The target was a type VI secretion protein from Enterobacterales.

Target sequence: MRVSAKSEYSAEQYIKNYALSVCVAKGYNSKEVKDDASAAARGYLEFGDYPLAAHSAVRKVVDEFLAKTYSSQSGEPMTLAKCIDVYHSAELGKIVKQYKGKEDG

Starting nanobody, numbered sequentially along the chain: QVQLQESGGGLVQAGGSLRLSCAASGFDISNAIMGWYRQAPGKEREFVAAIYFLGRTKYADSVKGRFTISRDNAKNTVYLQMNSLKPEDTAVYYCAALRVADDDLTDYWGQGTQVTVSS

Modelled complex:
């Protein structure tokens, strides 16, 4: 399974989409969800232009967000909210800025 | 368990060629981005080449046209063909893998193989 090669995301969008996909892959326990999200992450990594070191930094930010405690009145784990927060996070923004214009690992 | 094992390093005269191999075990290389990095004495490790999931390749400017990365999925092995070698290419060469699968999203490194290019 792969993400369509014809999507026209910017380099920044590709690495942010990677961050979201990795967060879902790591944060959910269902094999179906993990496989789907991992396939998406592979595609966004394949077609992006950010260096491999940037993707390593992204995974550390994802782990930090998944480790946070979110309040839920219903007792839900709030994993999706955490992953959306990663996408919009200042921490991810710093990585995007730090590695902008650097195309190798 | 994941393991990367480099081979093919050695001493070669300038202008010569070497082919490095990286045998992977514990995962299918088709599920990873495979790469080569190098570290010369007193320098930081630098990127050399990578081959992505669908075969897209990337090279450092210093090796473009001289080095070729390739893979053989059936042998679970990645290669670095190094032609027109220069003394500046002298370094320890490391194989690396970035996996994006399941819960195993870790960078893996081999132990390295020495390449020495004499003038």
């Amino acid at each position: 399974m792969r993400v369509s090669a014809k999507s026209e995301y910017s380099a920044e969008q590709y690495i942010k989409n990677y961050a979201l996909s990795v967060c879902v892959a790591k944060g959910y326990n269902s094999k179906e969800v993990k496989d789907d999200a991992s396939a998406a992450a592979r595609g966004y990594l394949e077609f992006g232009d950010y260096p491999l070191a940037a993707h390593s930094a992204v995974r550390k930010v994802v782990d930090e967000f998944l480790a946070k405690t979110y309040s839920s009145q219903s007792g839900e784990p709030m994993t999706l909210a955490k992953c959306i927060d990663v996408y919009h996070s200042a921490e991810l923004g710093k990585i995007v800025k730090q590695y902008k214009g650097k195309e190798d690992g | 368990q994941v393991q990367l094992q480099e081979s093919g390093g050695g001493l070669v005269q300038a202008g010569g060629s070497l082919r490095l191999s990286c045998a992977a075990s514990g995962f299918d290389i088709s599920n990873a981005i495979m790469g080569w990095y190098r570290q010369a004495p007193g320098k930081e490790r630098e990127f050399v080449a990578a081959i992505y999931f669908l075969g897209r390749t990337k090279y450092a400017d210093s090796v473009k046209g001289r080095f070729t990365i390739s893979r053989d999925n059936a042998k679970n092995t990645v290669y670095l063909q190094m032609n027109s070698l220069k003394p500046e290419d002298t370094a320890v060469y490391y194989c690396a893998a970035l996996r994006v699968a399941d819960d195993d999203l870790t960078d893996y490194w081999g132990q390295g193989t020495q390449v020495t290019v004499s003038s």

The structures and binding outcomes described here were all predicted, with no experimental measurements behind them.

Versus the starting design, Tyr52Asp/Leu105Val was predicted to bind far worse. The binder's Tyr52, in CDR2, had rested against target Glu46, and its Leu105, in CDR3, against target Lys26. The variant could not be placed on the target with confidence. An aspartate beside Glu46 may have been repelled, but this step could not separate the two mutations.

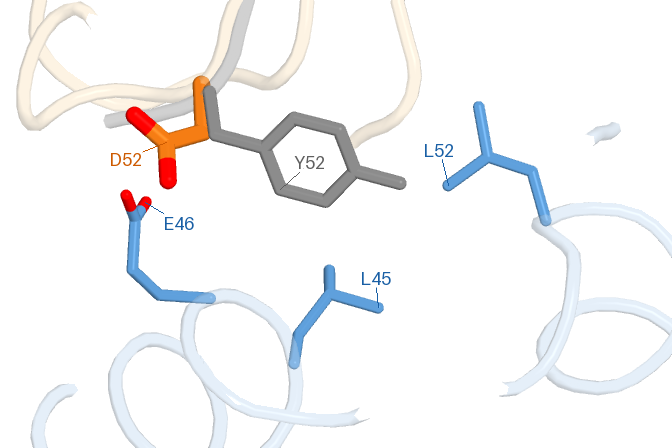
Tyr52Asp laid onto the earlier design's pose, with the old side chain in gray, the new one in orange and target Leu45, Glu46 and Leu52 in blue. These views use one predicted model apiece and draw its polar contacts as dashes; the discussion ignores those that don't recur across predictions.

Next came Phe53Tyr in CDR2, which tended to leave predicted binding alone. The residue kept its contact with target Arg42 and its backbone hydrogen bond to Glu46, while its packing shifted from Glu46 to Leu45. Binder Tyr52 gained a hydrogen bond to target Asp104, but binder Leu98 and Val100 lost hold of target Leu45 and Arg42, respectively. These changes may have cancelled out, and Phe53 stayed.

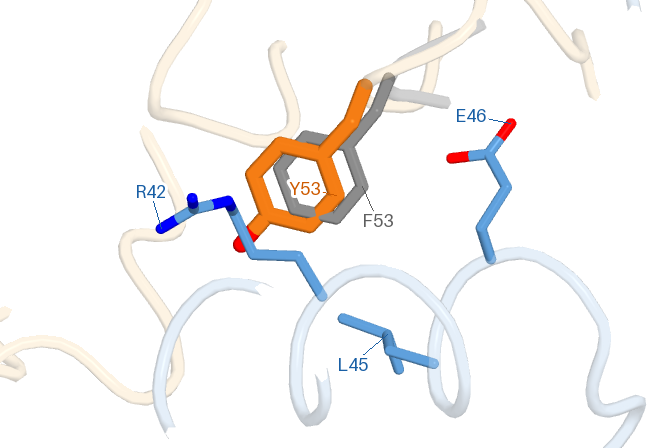
Phe53Tyr, shown with target Arg42, Leu45 and Glu46.

The Tyr52Ala variant's predicted affinity, compared with that of the starting design, was lower. Alanine removed the ring that had lain against target Glu46, and no reliable pose emerged. As this mutation added no charge, the loss suggested that the tyrosine's packing mattered in itself.

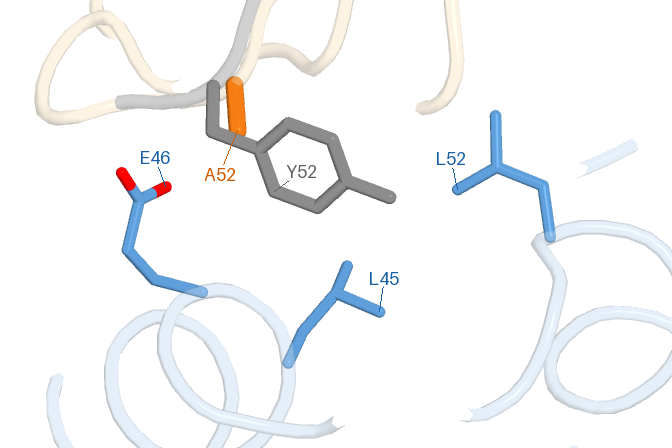
Tyr52Ala, shown with target Leu45, Glu46 and Leu52.

Tyr52Asn in the binder, when compared with the starting design, produced far looser modelled binding. Asparagine is polar but lacks the broad aromatic face that tyrosine had offered target Glu46, which probably contributed. The variant's placement was uncertain, so contacts could not explain why the loss was larger than with alanine.

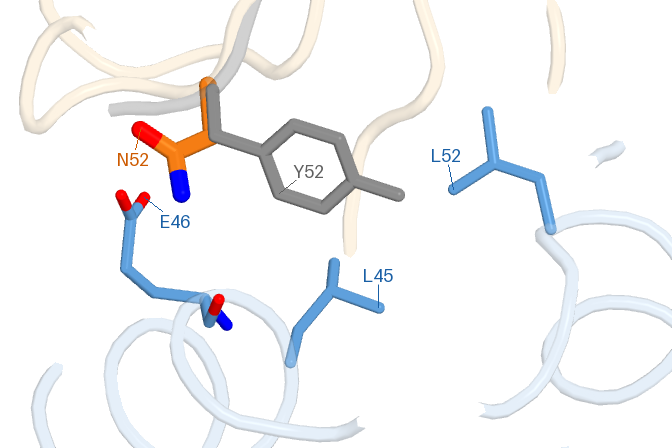
Tyr52Asn laid onto the earlier design's pose, with target Leu45, Glu46 and Leu52.

As modelled, Phe53Asp was a loss for binding. The phenylalanine had leaned on target Arg42 and Glu46, whereas the aspartate variant had no dependable pose. A carboxylate might in principle pair with the arginine, but it would also sit near the glutamate and cover little of either side chain's nonpolar stem.

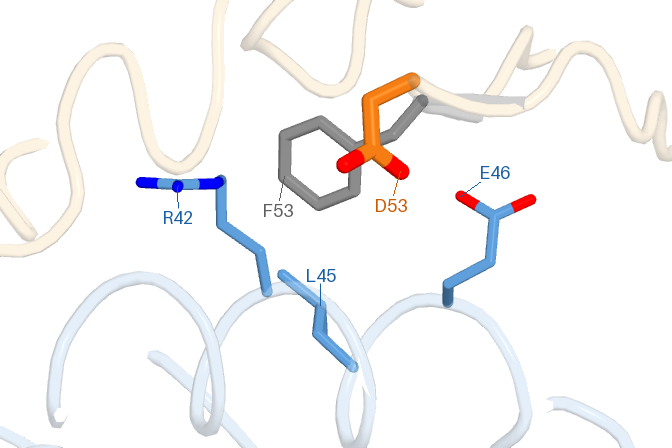
Phe53Asp laid onto the earlier design's pose, with target Arg42, Leu45 and Glu46.

Versus the starting design, still the best design so far, Tyr52Trp/Arg56Leu was predicted to bind worse. In CDR2, Arg56 had formed a hydrogen bond to the backbone of target Glu46 and a salt bridge with target Asp49, neither of which a leucine side chain can make. Tryptophan may also have been too bulky for the tyrosine's place against Glu46. The modelled complex was unreliable, and either mutation could have been responsible.

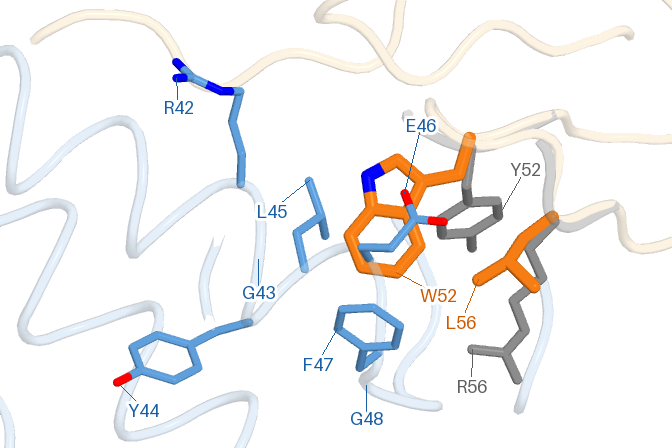
Tyr52Trp/Arg56Leu laid onto the earlier design's pose, with the target stretch from Arg42 to Gly48.

Next came Leu105Ile, which improved predicted binding greatly. The leucine had touched target Lys26 and made a backbone hydrogen bond to target Arg59. Isoleucine gave up that bond but lay against both Val22 and Lys26 on a target helix. Elsewhere, binder Lys58 formed a salt bridge with target Asp104, and binder Asp102 and Thr106 settled against target Asp35 and Arg59, respectively. Branching closer to the backbone may have suited this nonpolar patch and reseated CDR3. The mutation was carried forward.

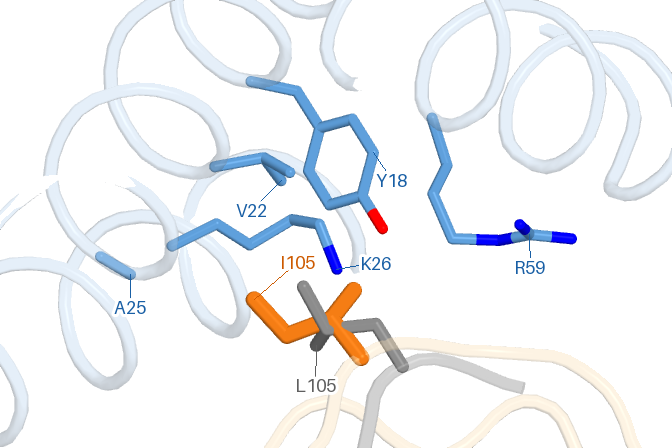
Leu105Ile, shown with target Tyr18, Val22, Ala25, Lys26 and Arg59.

The Ile33Thr/Tyr52His variant's computed affinity, compared with that of the best design so far, was far lower. Ile33 in CDR1 had covered target Leu45 and Leu52, and binder Tyr52 by now reached target Leu52 as well as Glu46. Both replacements were smaller and more polar, so they plausibly covered this hydrophobic patch less well, although there was no trustworthy pose to confirm it.

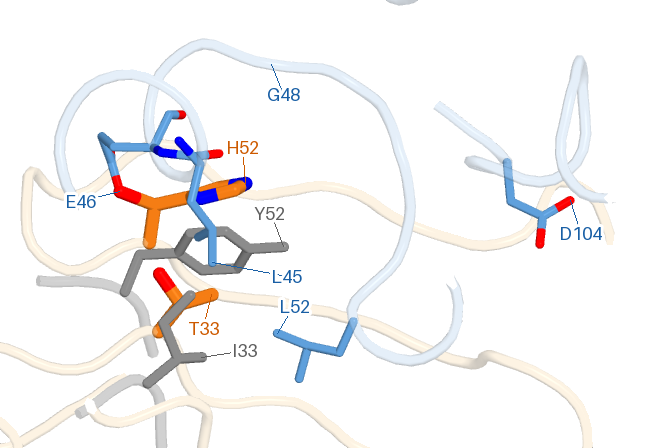
Ile33Thr/Tyr52His, shown with target Leu45, Glu46, Gly48, Leu52 and Asp104.

Asn31Tyr in the binder, when compared with the best design so far, produced tighter predicted binding. This CDR1 asparagine had only grazed target Arg42, whereas the tyrosine packed against it. An aromatic ring can lie along an arginine's stem or flat guanidinium group, a likely source of the gain. Tyr31 was kept alongside Ile105.

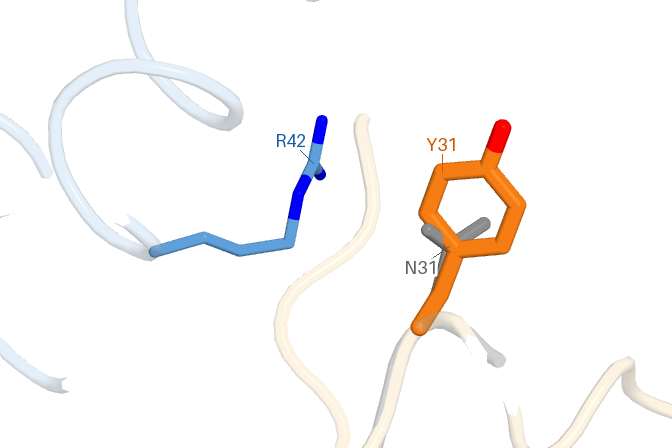
Asn31Tyr, shown with target Arg42.

As modelled, Phe53Trp was a large loss for binding. Like the phenylalanine in the best design so far, tryptophan contacted target Arg42, Leu45 and Glu46 and made a backbone hydrogen bond to Glu46. The variant even added contacts, including binder Tyr52 with target Leu45 and a restored salt bridge from binder Arg56 to target Asp49. The contacts did not explain the result, though the larger ring may have fitted only with strain.

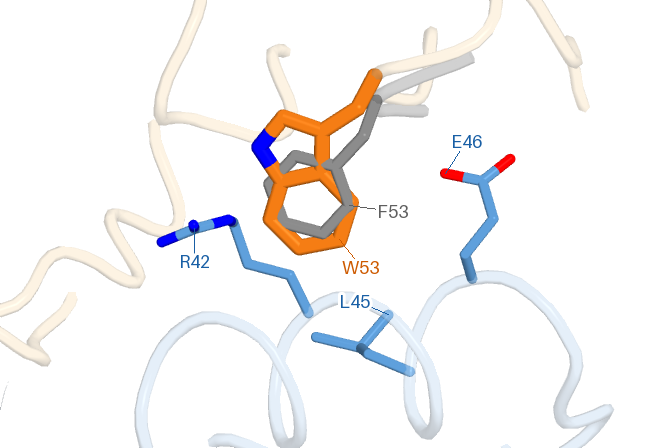
Phe53Trp, shown with target Arg42, Leu45 and Glu46.

Versus the best design so far, Tyr52Pro/Phe53Met was predicted to bind far worse. This step removed the neighbouring CDR2 rings that together had covered target Arg42, Leu45, Glu46 and Leu52, and it left the binding mode uncertain. Proline may have distorted the loop, and flexible methionine may have been a poor substitute for a flat ring.

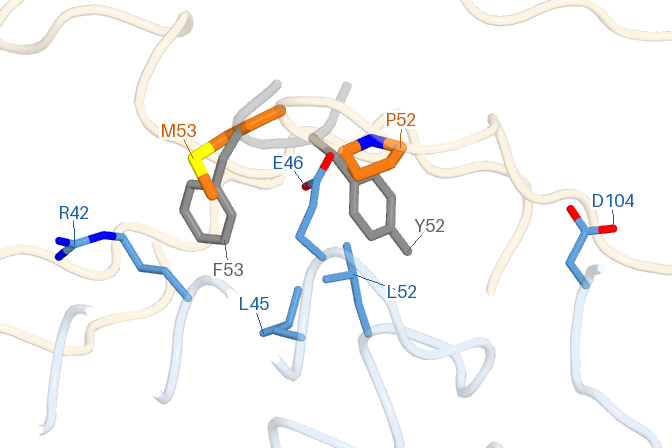
Tyr52Pro/Phe53Met, shown with target Arg42, Leu45, Glu46, Leu52 and Asp104.

Next came Val100Gln in CDR3, which worsened predicted binding sharply. Valine had nestled against target Ala41 and Arg42. Glutamine still touched Arg42 and hydrogen-bonded to its backbone, but no longer packed against Ala41. Binder Asp102 lost its salt bridge with target Lys31 and its contact with Lys34, binder Thr106 left target Arg59, and binder Asp61 came near the like-charged target Glu103. The longer, polar side chain seemed to have unsettled the loop.

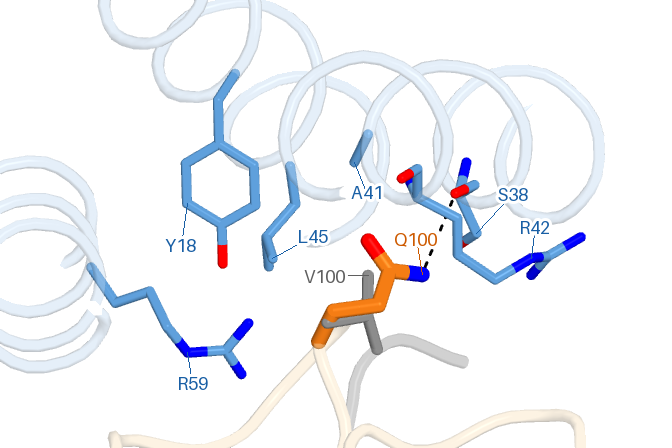
Val100Gln, shown with target Tyr18, Ser38, Ala41, Arg42, Leu45 and Arg59.

The Ala50Lys/Tyr52His variant's expected affinity, compared with that of the best design so far, was lower. Position 50 in CDR2 stayed marginal, with alanine brushing target Leu52 and lysine brushing target Tyr50. His52 held on to target Glu46 and hydrogen-bonded to its backbone, but lacked the tyrosine's contact with target Leu52. Binder Leu98 gained target His55, while binder Lys58 and Ile105 lost their salt bridge to target Asp104 and packing against target Lys26, respectively. The losses apparently outweighed the gains.

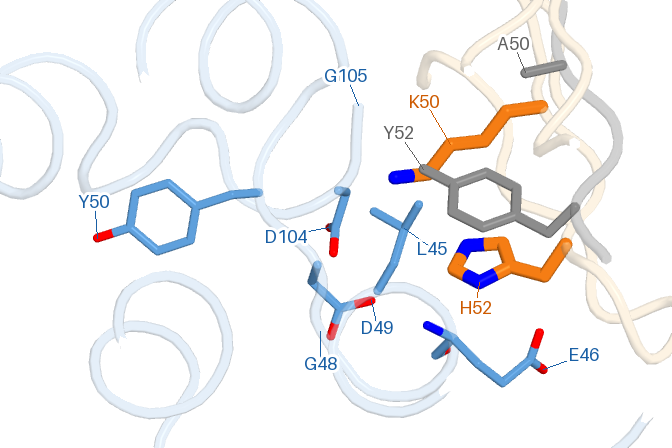
Ala50Lys/Tyr52His, shown with target Leu45, Glu46, Gly48, Asp49, Tyr50, Asp104 and Gly105.

Tyr31Glu/Val100Gln in the binder, when compared with the best design so far, produced far looser computed binding. Despite its complementary charge, Glu31 did not replace the tyrosine on target Arg42 and found no lasting partner. Gln100 reached target Tyr18, Arg42 and Leu45, with a hydrogen bond to Tyr18, but again left Ala41. Binder Leu98 came off target Leu45, and binder Asp102 traded target Lys31 and Lys34 for a salt bridge with Arg42. Val100Gln alone had already caused a large loss, so the cost of Tyr31Glu remained unclear.

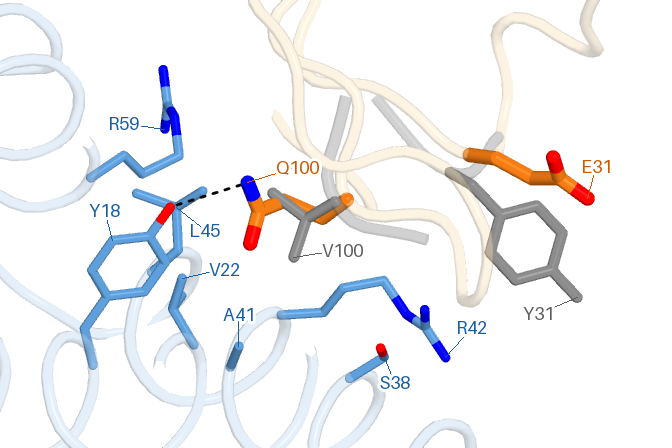
Tyr31Glu/Val100Gln, shown with target Tyr18, Val22, Ser38, Ala41, Arg42, Leu45 and Arg59.

As modelled, Asp102Tyr/Thr106Asp was a gain for binding. In CDR3, Asp102 had formed a salt bridge with target Lys31 but sat close to the like-charged target Asp35. Tyrosine lay across target Lys31, Lys34 and Asp35 and kept the backbone hydrogen bond to Ser38. Asp106 preserved the threonine's contact with target Arg59 and added a salt bridge to it, while binder Leu54 regained contact with target Phe47. Relief of repulsion, the new charge pair or both could have helped, and the mutations were carried forward together.

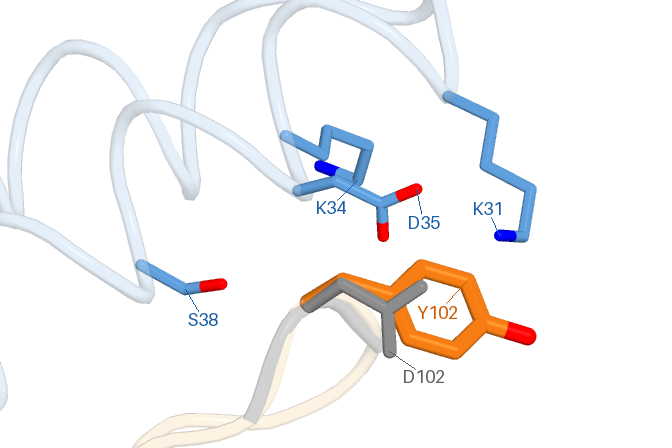
Asp102Tyr, shown with target Lys31, Lys34, Asp35 and Ser38.

Versus this new best design, Ala101Tyr/Ile105Asn was predicted to bind far worse. Binder position 101 only skimmed target Ser38 and Arg42 with either side chain. Asn105 lost the isoleucine's grip on target Val22 and Lys26, making just a backbone hydrogen bond to Arg59. Binder Asp106 also parted from target Arg59, and binder Leu98 from target Leu52. Lost hydrophobic packing at 105 was a plausible cause, though neither mutation was tested alone.

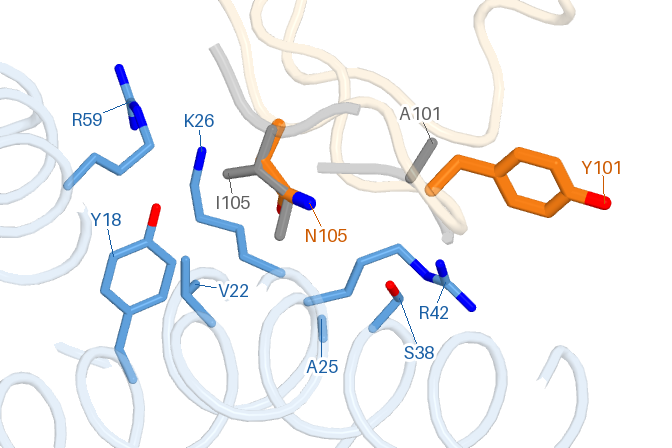
Ala101Tyr/Ile105Asn, shown with target Tyr18, Val22, Ala25, Lys26, Ser38, Arg42 and Arg59.

Next came Arg56Tyr, which tended to leave predicted binding unchanged. The arginine's hydrogen bond to the backbone of target Glu46 gave way to a glancing contact with that residue. Binder Leu54 lost target Phe47, while binder Ile105 gained target Arg59. The hydrogen bond seemed dispensable in this setting, but the mutation brought no advantage and was not kept.

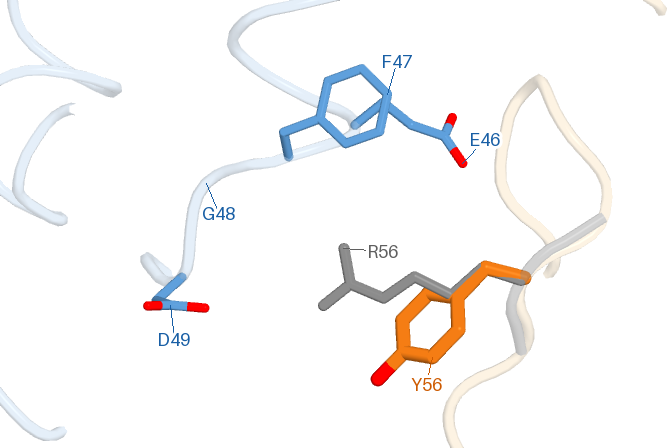
Arg56Tyr, shown with target Glu46, Phe47, Gly48 and Asp49.

The best design overall was Asn31Tyr/Asp102Tyr/Leu105Ile/Thr106Asp. It was predicted to bind far better than the starting nanobody, and its interface was modelled with confidence.

Final sequence: QVQLQESGGGLVQAGGSLRLSCAASGFDISYAIMGWYRQAPGKEREFVAAIYFLGRTKYADSVKGRFTISRDNAKNTVYLQMNSLKPEDTAVYYCAALRVAYDDIDDYWGQGTQVTVSS

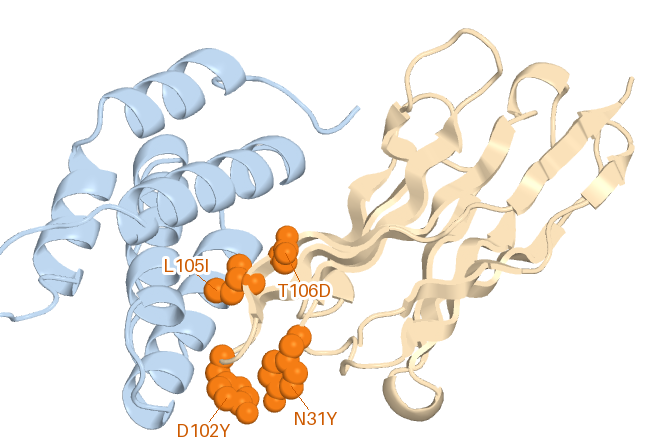
The whole final complex, with the target in pale blue, the binder in pale orange and the side chains that differ from the start as orange spheres.

The predictions favored aromatic and nonpolar cover over the target's helical surface around Arg42, Leu45, Glu46 and Leu52. The binder supplied it through Tyr31, Tyr52 and Phe53, supported by Ile33, Leu54 and Leu98. Tyrosine outperformed asparagine at 31, every variant that replaced Tyr52 fared worse, and position 53 accepted phenylalanine or tyrosine. Position 56 tolerated tyrosine in place of arginine.

In CDR3, they favored compact, branched hydrophobic residues, with Val100 against target Ala41 and Arg42, and Ile105 against target Val22 and Lys26. They also favored, as a pair, a neutral aromatic at 102 over the target's mixed charges and an acid at 106, which joined binder Asp107 at target Arg59.

The changes they disfavored were small side chains at binder position 52, aspartate or tryptophan at 53, glutamine at 100 and, less certainly because they came with other mutations, polar residues at 33 and 105.